Swapping residues in a nanobody against a dehydratase

The target is a putative pterin-4-alpha-carbinolamine dehydratase.

Target sequence: MSGILAPEELTEALKRLPGWSGDGEGIERTAELPGFATAIAVVDRVAAIAEQLDHHPDIDIRWRTLTFRCSTHSAGGVTARDLDLAARIEEVLAGVS

Starting nanobody, numbered sequentially along the chain: QVQLQESGGGLVQAGGSLRLSCAASGNTDSIILMGWYRQAPGKEREFVAGIYGGIILYADSVKGRFTISRDNAKNTVYLQMNSLKPEDTAVYYCAAQLRTADYNYWGQGTQVTVSS

All structures and outcomes here are computed predictions, and none is a laboratory measurement.

Problem: The binder's Arg99, in CDR3, rests against target Leu53 and forms a backbone hydrogen bond with target Arg81. What does Arg99Tyr do?

Solution: It comes out far behind in the prediction. No reliable bound structure emerges, so the cause is unclear. The starting design remains the template, the best so far.

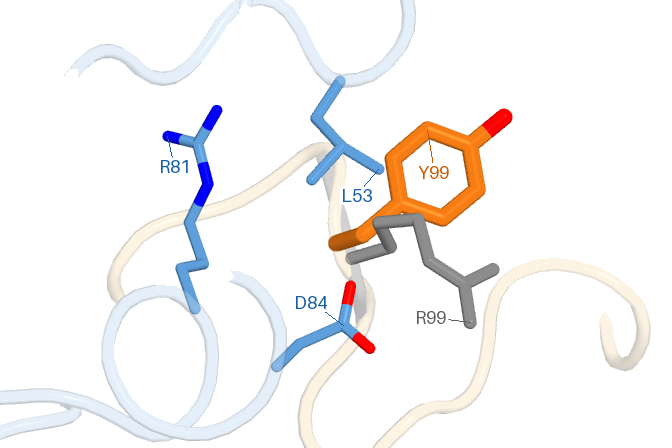
Arg99Tyr, with the old side chain gray, the new one orange, and target Leu53, Arg81 and Asp84 blue. Here and below, any dashes link polar atoms that lie close in one sampled model; a bond that most other predictions lack is treated as absent in the text.

Problem: Gln97, in CDR3, touches target Ala80 and hydrogen-bonds to its backbone. How does Gln97Phe fare?

Solution: The swap is predicted to destabilize the complex greatly. The binder's placement is uncertain, but phenylalanine cannot make that hydrogen bond and may be too bulky here.

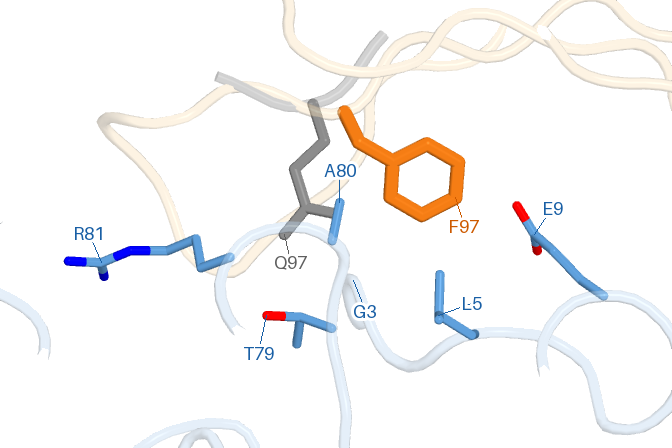
Gln97Phe near target Thr79, Ala80 and Arg81.

Problem: Leu33, in CDR1, lies against target Ala80. What follows from Leu33Lys?

Solution: It comes out ahead in the prediction and becomes the template. Lys33 keeps the Ala80 contact and adds a salt bridge to target Glu9. Lysine probably suits this spot because its hydrocarbon stem can pack while its charged tip reaches the acid. Binder Gln97 also gains a hydrogen bond to target Thr79.

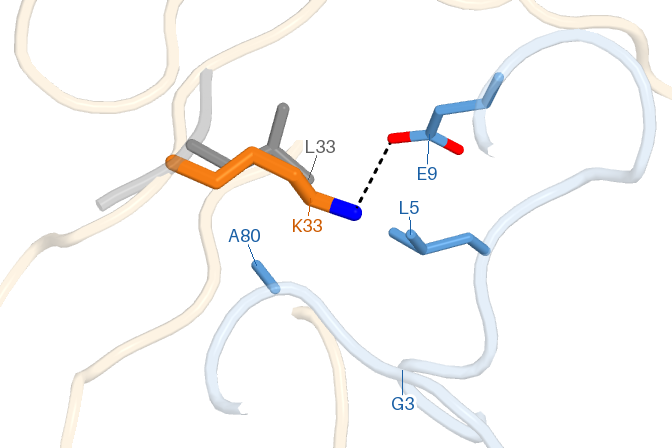
Leu33Lys near target Glu9 and Ala80.

Problem: In CDR2, Ile56 forms a backbone hydrogen bond with target Arg16, and Leu57 sits against target Glu12 and Ala13. What if one step combines Ile56Thr and Leu57Tyr?

Solution: The pair is much less likely to bind, by the model. Without a dependable structure, the contacts offer no explanation, and neither swap can be singled out.

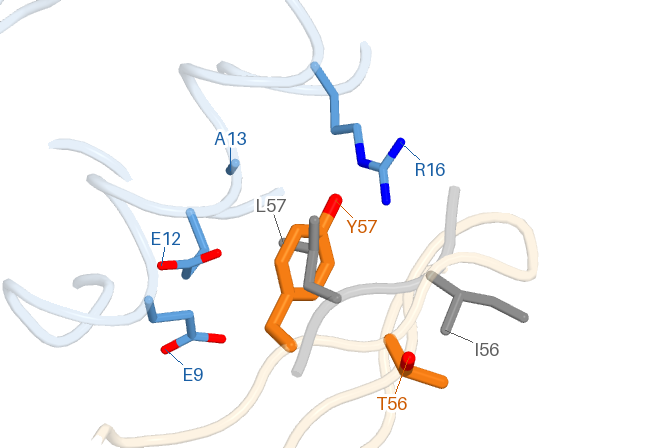
Ile56Thr and Leu57Tyr near target Glu12, Ala13 and Arg16.

Problem: Binder Leu57 contacts target Glu12 and Ala13, while Leu98, in CDR3, only grazes target Arg81. What about Leu57Asn with Leu98Tyr?

Solution: The predicted effect is strongly negative, and the binder cannot be placed reliably. Losing leucine's fit against the target helix may contribute, though this step does not isolate it.

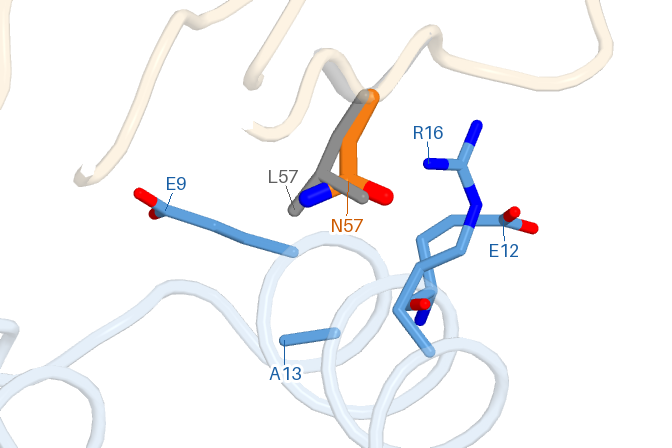
Leu57Asn, laid onto the earlier design's pose, near target Glu12, Ala13 and Arg16.

Problem: Ile32, in CDR1, touches target Ala80, Arg81 and Asp84, and Thr100, in CDR3, just brushes that arginine. What do Ile32Tyr and Thr100Asn do together?

Solution: The prediction is about level, so the template stays. Tyr32 keeps the Ala80 and Asp84 contacts but not Arg81, and Asn100 remains peripheral. Binder Gln97 and Arg99 lose touch with target Thr79 and Leu53, respectively, at no evident net cost.

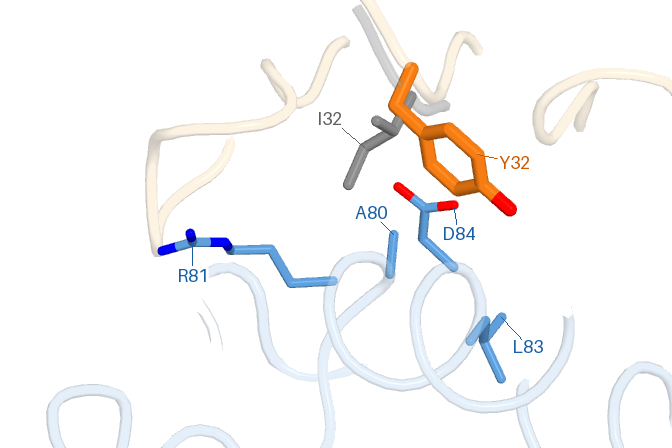
Ile32Tyr near target Ala80, Arg81 and Asp84.

Problem: Ile55, in CDR2, leans on target Arg16. How does Ile55Met compare?

Solution: It is predicted to stabilize the complex greatly and joins the template. Met55 touches the same arginine, so the contacts alone do not explain the gain. A flexible, unbranched side chain may fit better along arginine's hydrocarbon stem.

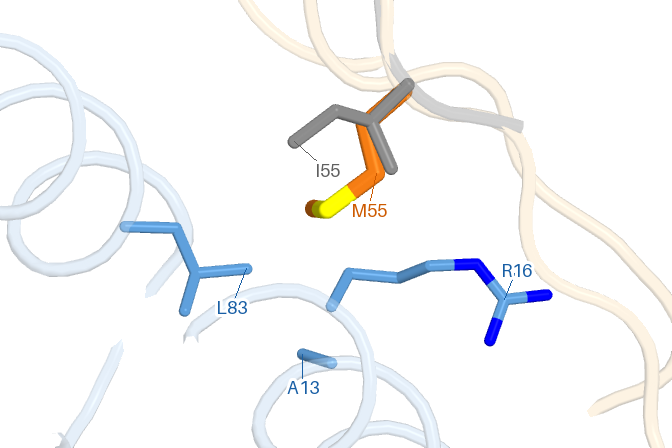
Ile55Met near target Ala13, Arg16 and Leu83.

Problem: Tyr103, in CDR3, lies against target Ser2. What comes of Tyr103His?

Solution: Predicted binding is essentially unchanged, and the template keeps tyrosine. Histidine makes the same contact, suggesting that either ring serves.

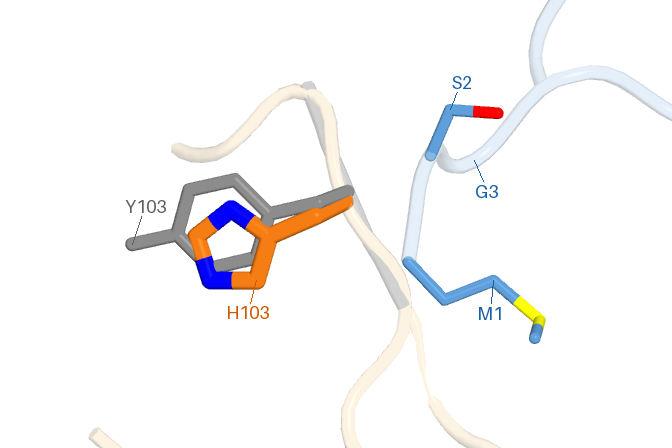
Tyr103His near target Met1, Ser2 and Gly3.

Problem: Asp102, in CDR3, pairs backbones with target Gly3, touches Thr72, hydrogen-bonds to Ser74 and forms a salt bridge with Arg81. What does Asp102Ser do?

Solution: The variant falls far behind in the prediction, with no trustworthy bound structure. Short, neutral serine probably cannot sustain aspartate's links to the target.

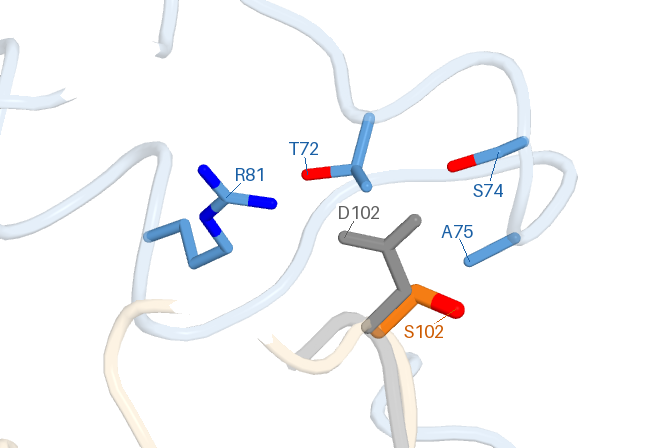
Asp102Ser, laid onto the earlier design's pose, near target Thr72, Ser74 and Arg81.

Problem: Binder Leu98 scarcely reaches target Arg81. What happens with Leu98Arg?

Solution: It is about as likely to bind, by the model, and is not kept. Arg98 stays at the margin. Binder Asp102 trades target Thr72 for Ala75 and loses its salt bridge to Arg81, which suggests that the bridge alone does not account for aspartate's value.

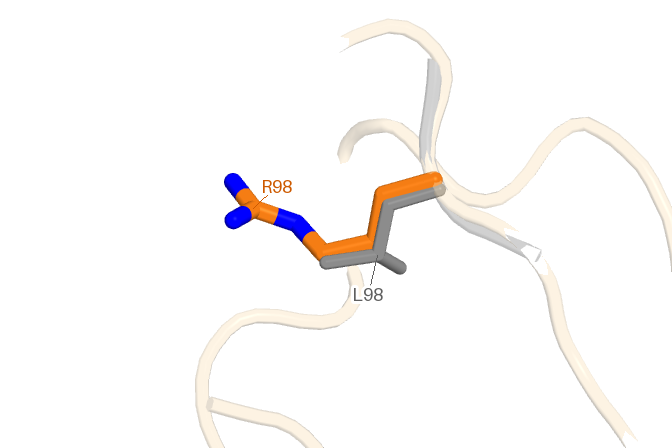
Leu98Arg, with no target residue close enough to draw.

Problem: In the current template, Ile32 contacts target Ala80 and Arg81. How does Ile32Trp fare?

Solution: The predicted effect is negative. Trp32 touches target Ala80, Leu83 and Asp84, but binder Gln97 loses its hold on target Thr79 and Ala80, and binder Arg99 comes near the like charge of target Arg88. The large ring seems to disturb neighboring contacts.

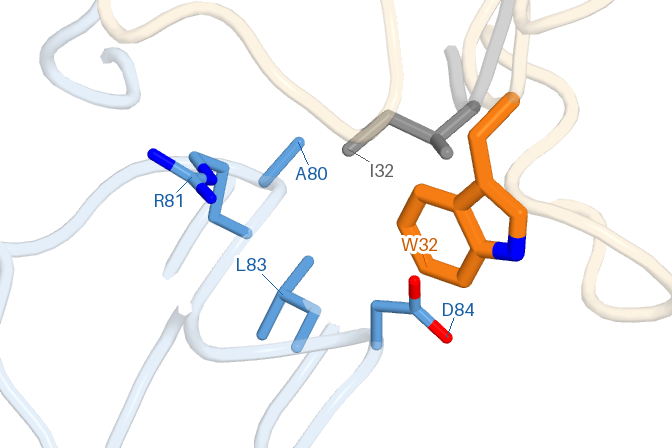
Ile32Trp near target Ala80, Leu83 and Asp84.

Problem: Binder Ile56 now only skims target Arg16. What does Ile56Tyr bring?

Solution: It comes out behind in the prediction. Tyr56 makes a backbone hydrogen bond to Arg16, so the contacts leave the loss unexplained.

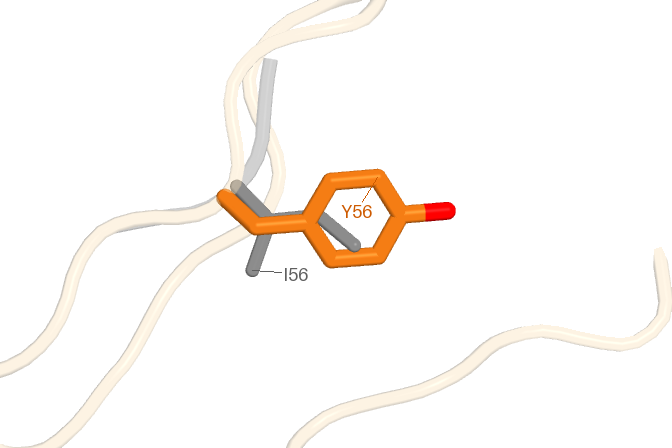
Ile56Tyr, with no target residue close enough to draw.

Problem: Tyr52, in CDR2, hydrogen-bonds to target Glu9 and lies against both it and Leu83. What follows from Tyr52Asn?

Solution: The swap is predicted to destabilize the complex. Asn52 touches target Ala80 and Leu83 but is apparently too short to reach Glu9. Binder Gln97 also loses its bond to target Thr79.

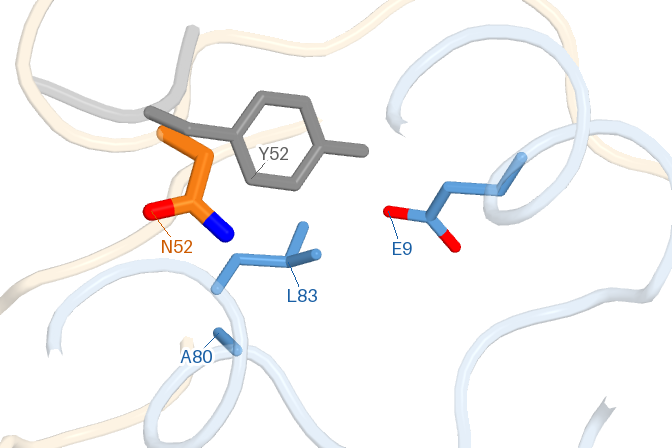
Tyr52Asn near target Glu9, Ala80 and Leu83.

Problem: Binder Leu57 sits against target Glu12, Ala13 and Arg16. What does Leu57Glu do on its own?

Solution: Binding becomes far less likely, by the model, and no reliable arrangement is found. Glutamate would replace hydrophobic packing with a negative charge beside Glu12, a plausible cause.

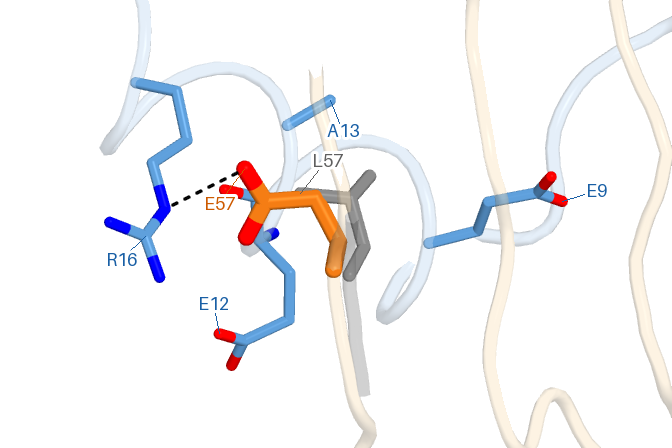
Leu57Glu near target Glu12, Ala13 and Arg16.

Problem: Tyr58, in CDR2, grazes target Glu12, as binder Thr100 does target Arg81. What if a step pairs Tyr58Phe with Thr100Asp?

Solution: The predicted effect is positive, and both swaps enter the template. Both contacts remain faint. Aspartate may benefit from longer-range attraction to Arg81, but neither swap can be credited alone.

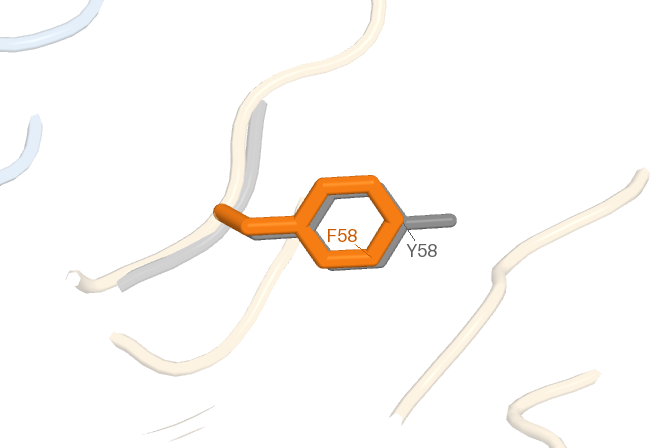
Tyr58Phe, with no target residue close enough to draw.

Problem: Binder Leu57 rests on target Glu12 and Ala13, and binder Asp100 brushes target Arg81. How do Leu57Met and Asp100Arg fare together?

Solution: They come out far behind in the prediction. Met57 adds contact with target Arg16, and Arg100 forms a salt bridge with target Asp54, so the contacts do not explain the drop. Leucine's shape may matter, or a positive charge near Arg81 may be costly.

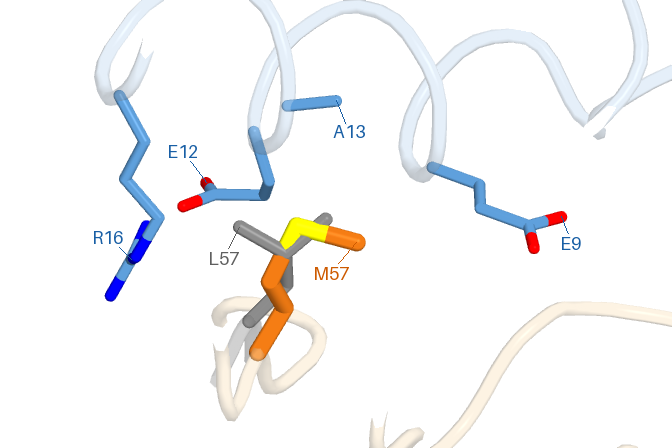
Leu57Met near target Glu12, Ala13 and Arg16.

Problem: Binder Asp102 engages target Gly3, Thr72, Ser74 and Arg81. What comes of Asp102Gln?

Solution: It is predicted to destabilize the complex severely. Gln102 only skims target His56, Thr72 and Ser74, with the hydrogen bonds and salt bridge gone. Taken with serine, this suggests that the site suits aspartate's combination of length and carboxylate.

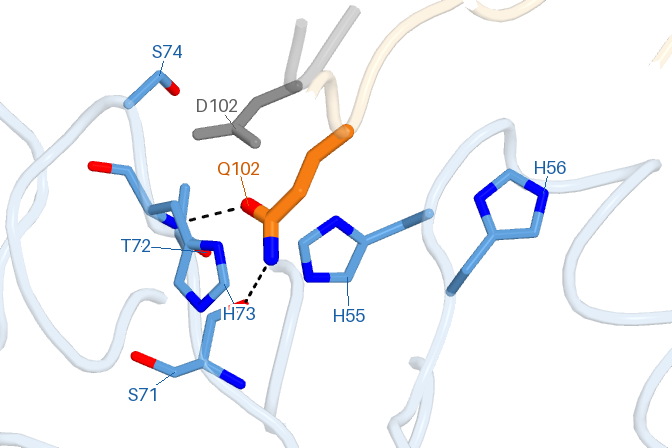
Asp102Gln, with the old binder laid onto the new pose, near target His56, Thr72 and Ser74.

The best design carries Leu33Lys, Ile55Met, Tyr58Phe and Thr100Asp. It comes out far ahead of the start in the prediction, with a confidently modelled interface.

Final sequence: QVQLQESGGGLVQAGGSLRLSCAASGNTDSIIKMGWYRQAPGKEREFVAGIYGGMILFADSVKGRFTISRDNAKNTVYLQMNSLKPEDTAVYYCAAQLRDADYNYWGQGTQVTVSS

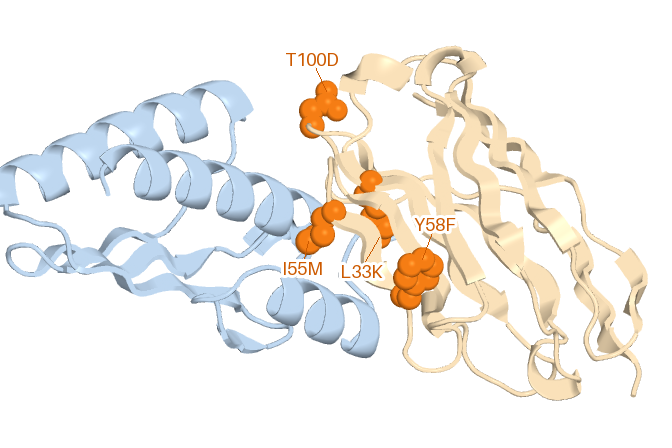
The whole final complex, with the target pale blue, the binder pale orange and side chains that differ from the start as orange spheres.

The predictions favor a binder that surrounds target Glu9 with a positive charge from Lys33, hydrogen bonds from Tyr52 and framework Tyr37, and packing from framework Phe47, though the framework positions are untested. Further along that helix they favor hydrophobic side chains, with Met55 against target Arg16 and Leu57 against target Glu12 and Ala13. In CDR3 they favor polar links: Gln97 to target Thr79 and Ala80, Arg99 to target Arg81, and Asp102 to target Gly3, Ser74 and Arg81.

At the binder's margins, Phe58 and Asp100 are favored as a pair, while Arg98 and His103 are each tolerated. The predictions argue against tryptophan at 32, asparagine at 52, an acid at 57, the aromatic swaps tried at 56, 97 and 99, and serine or glutamine at 102.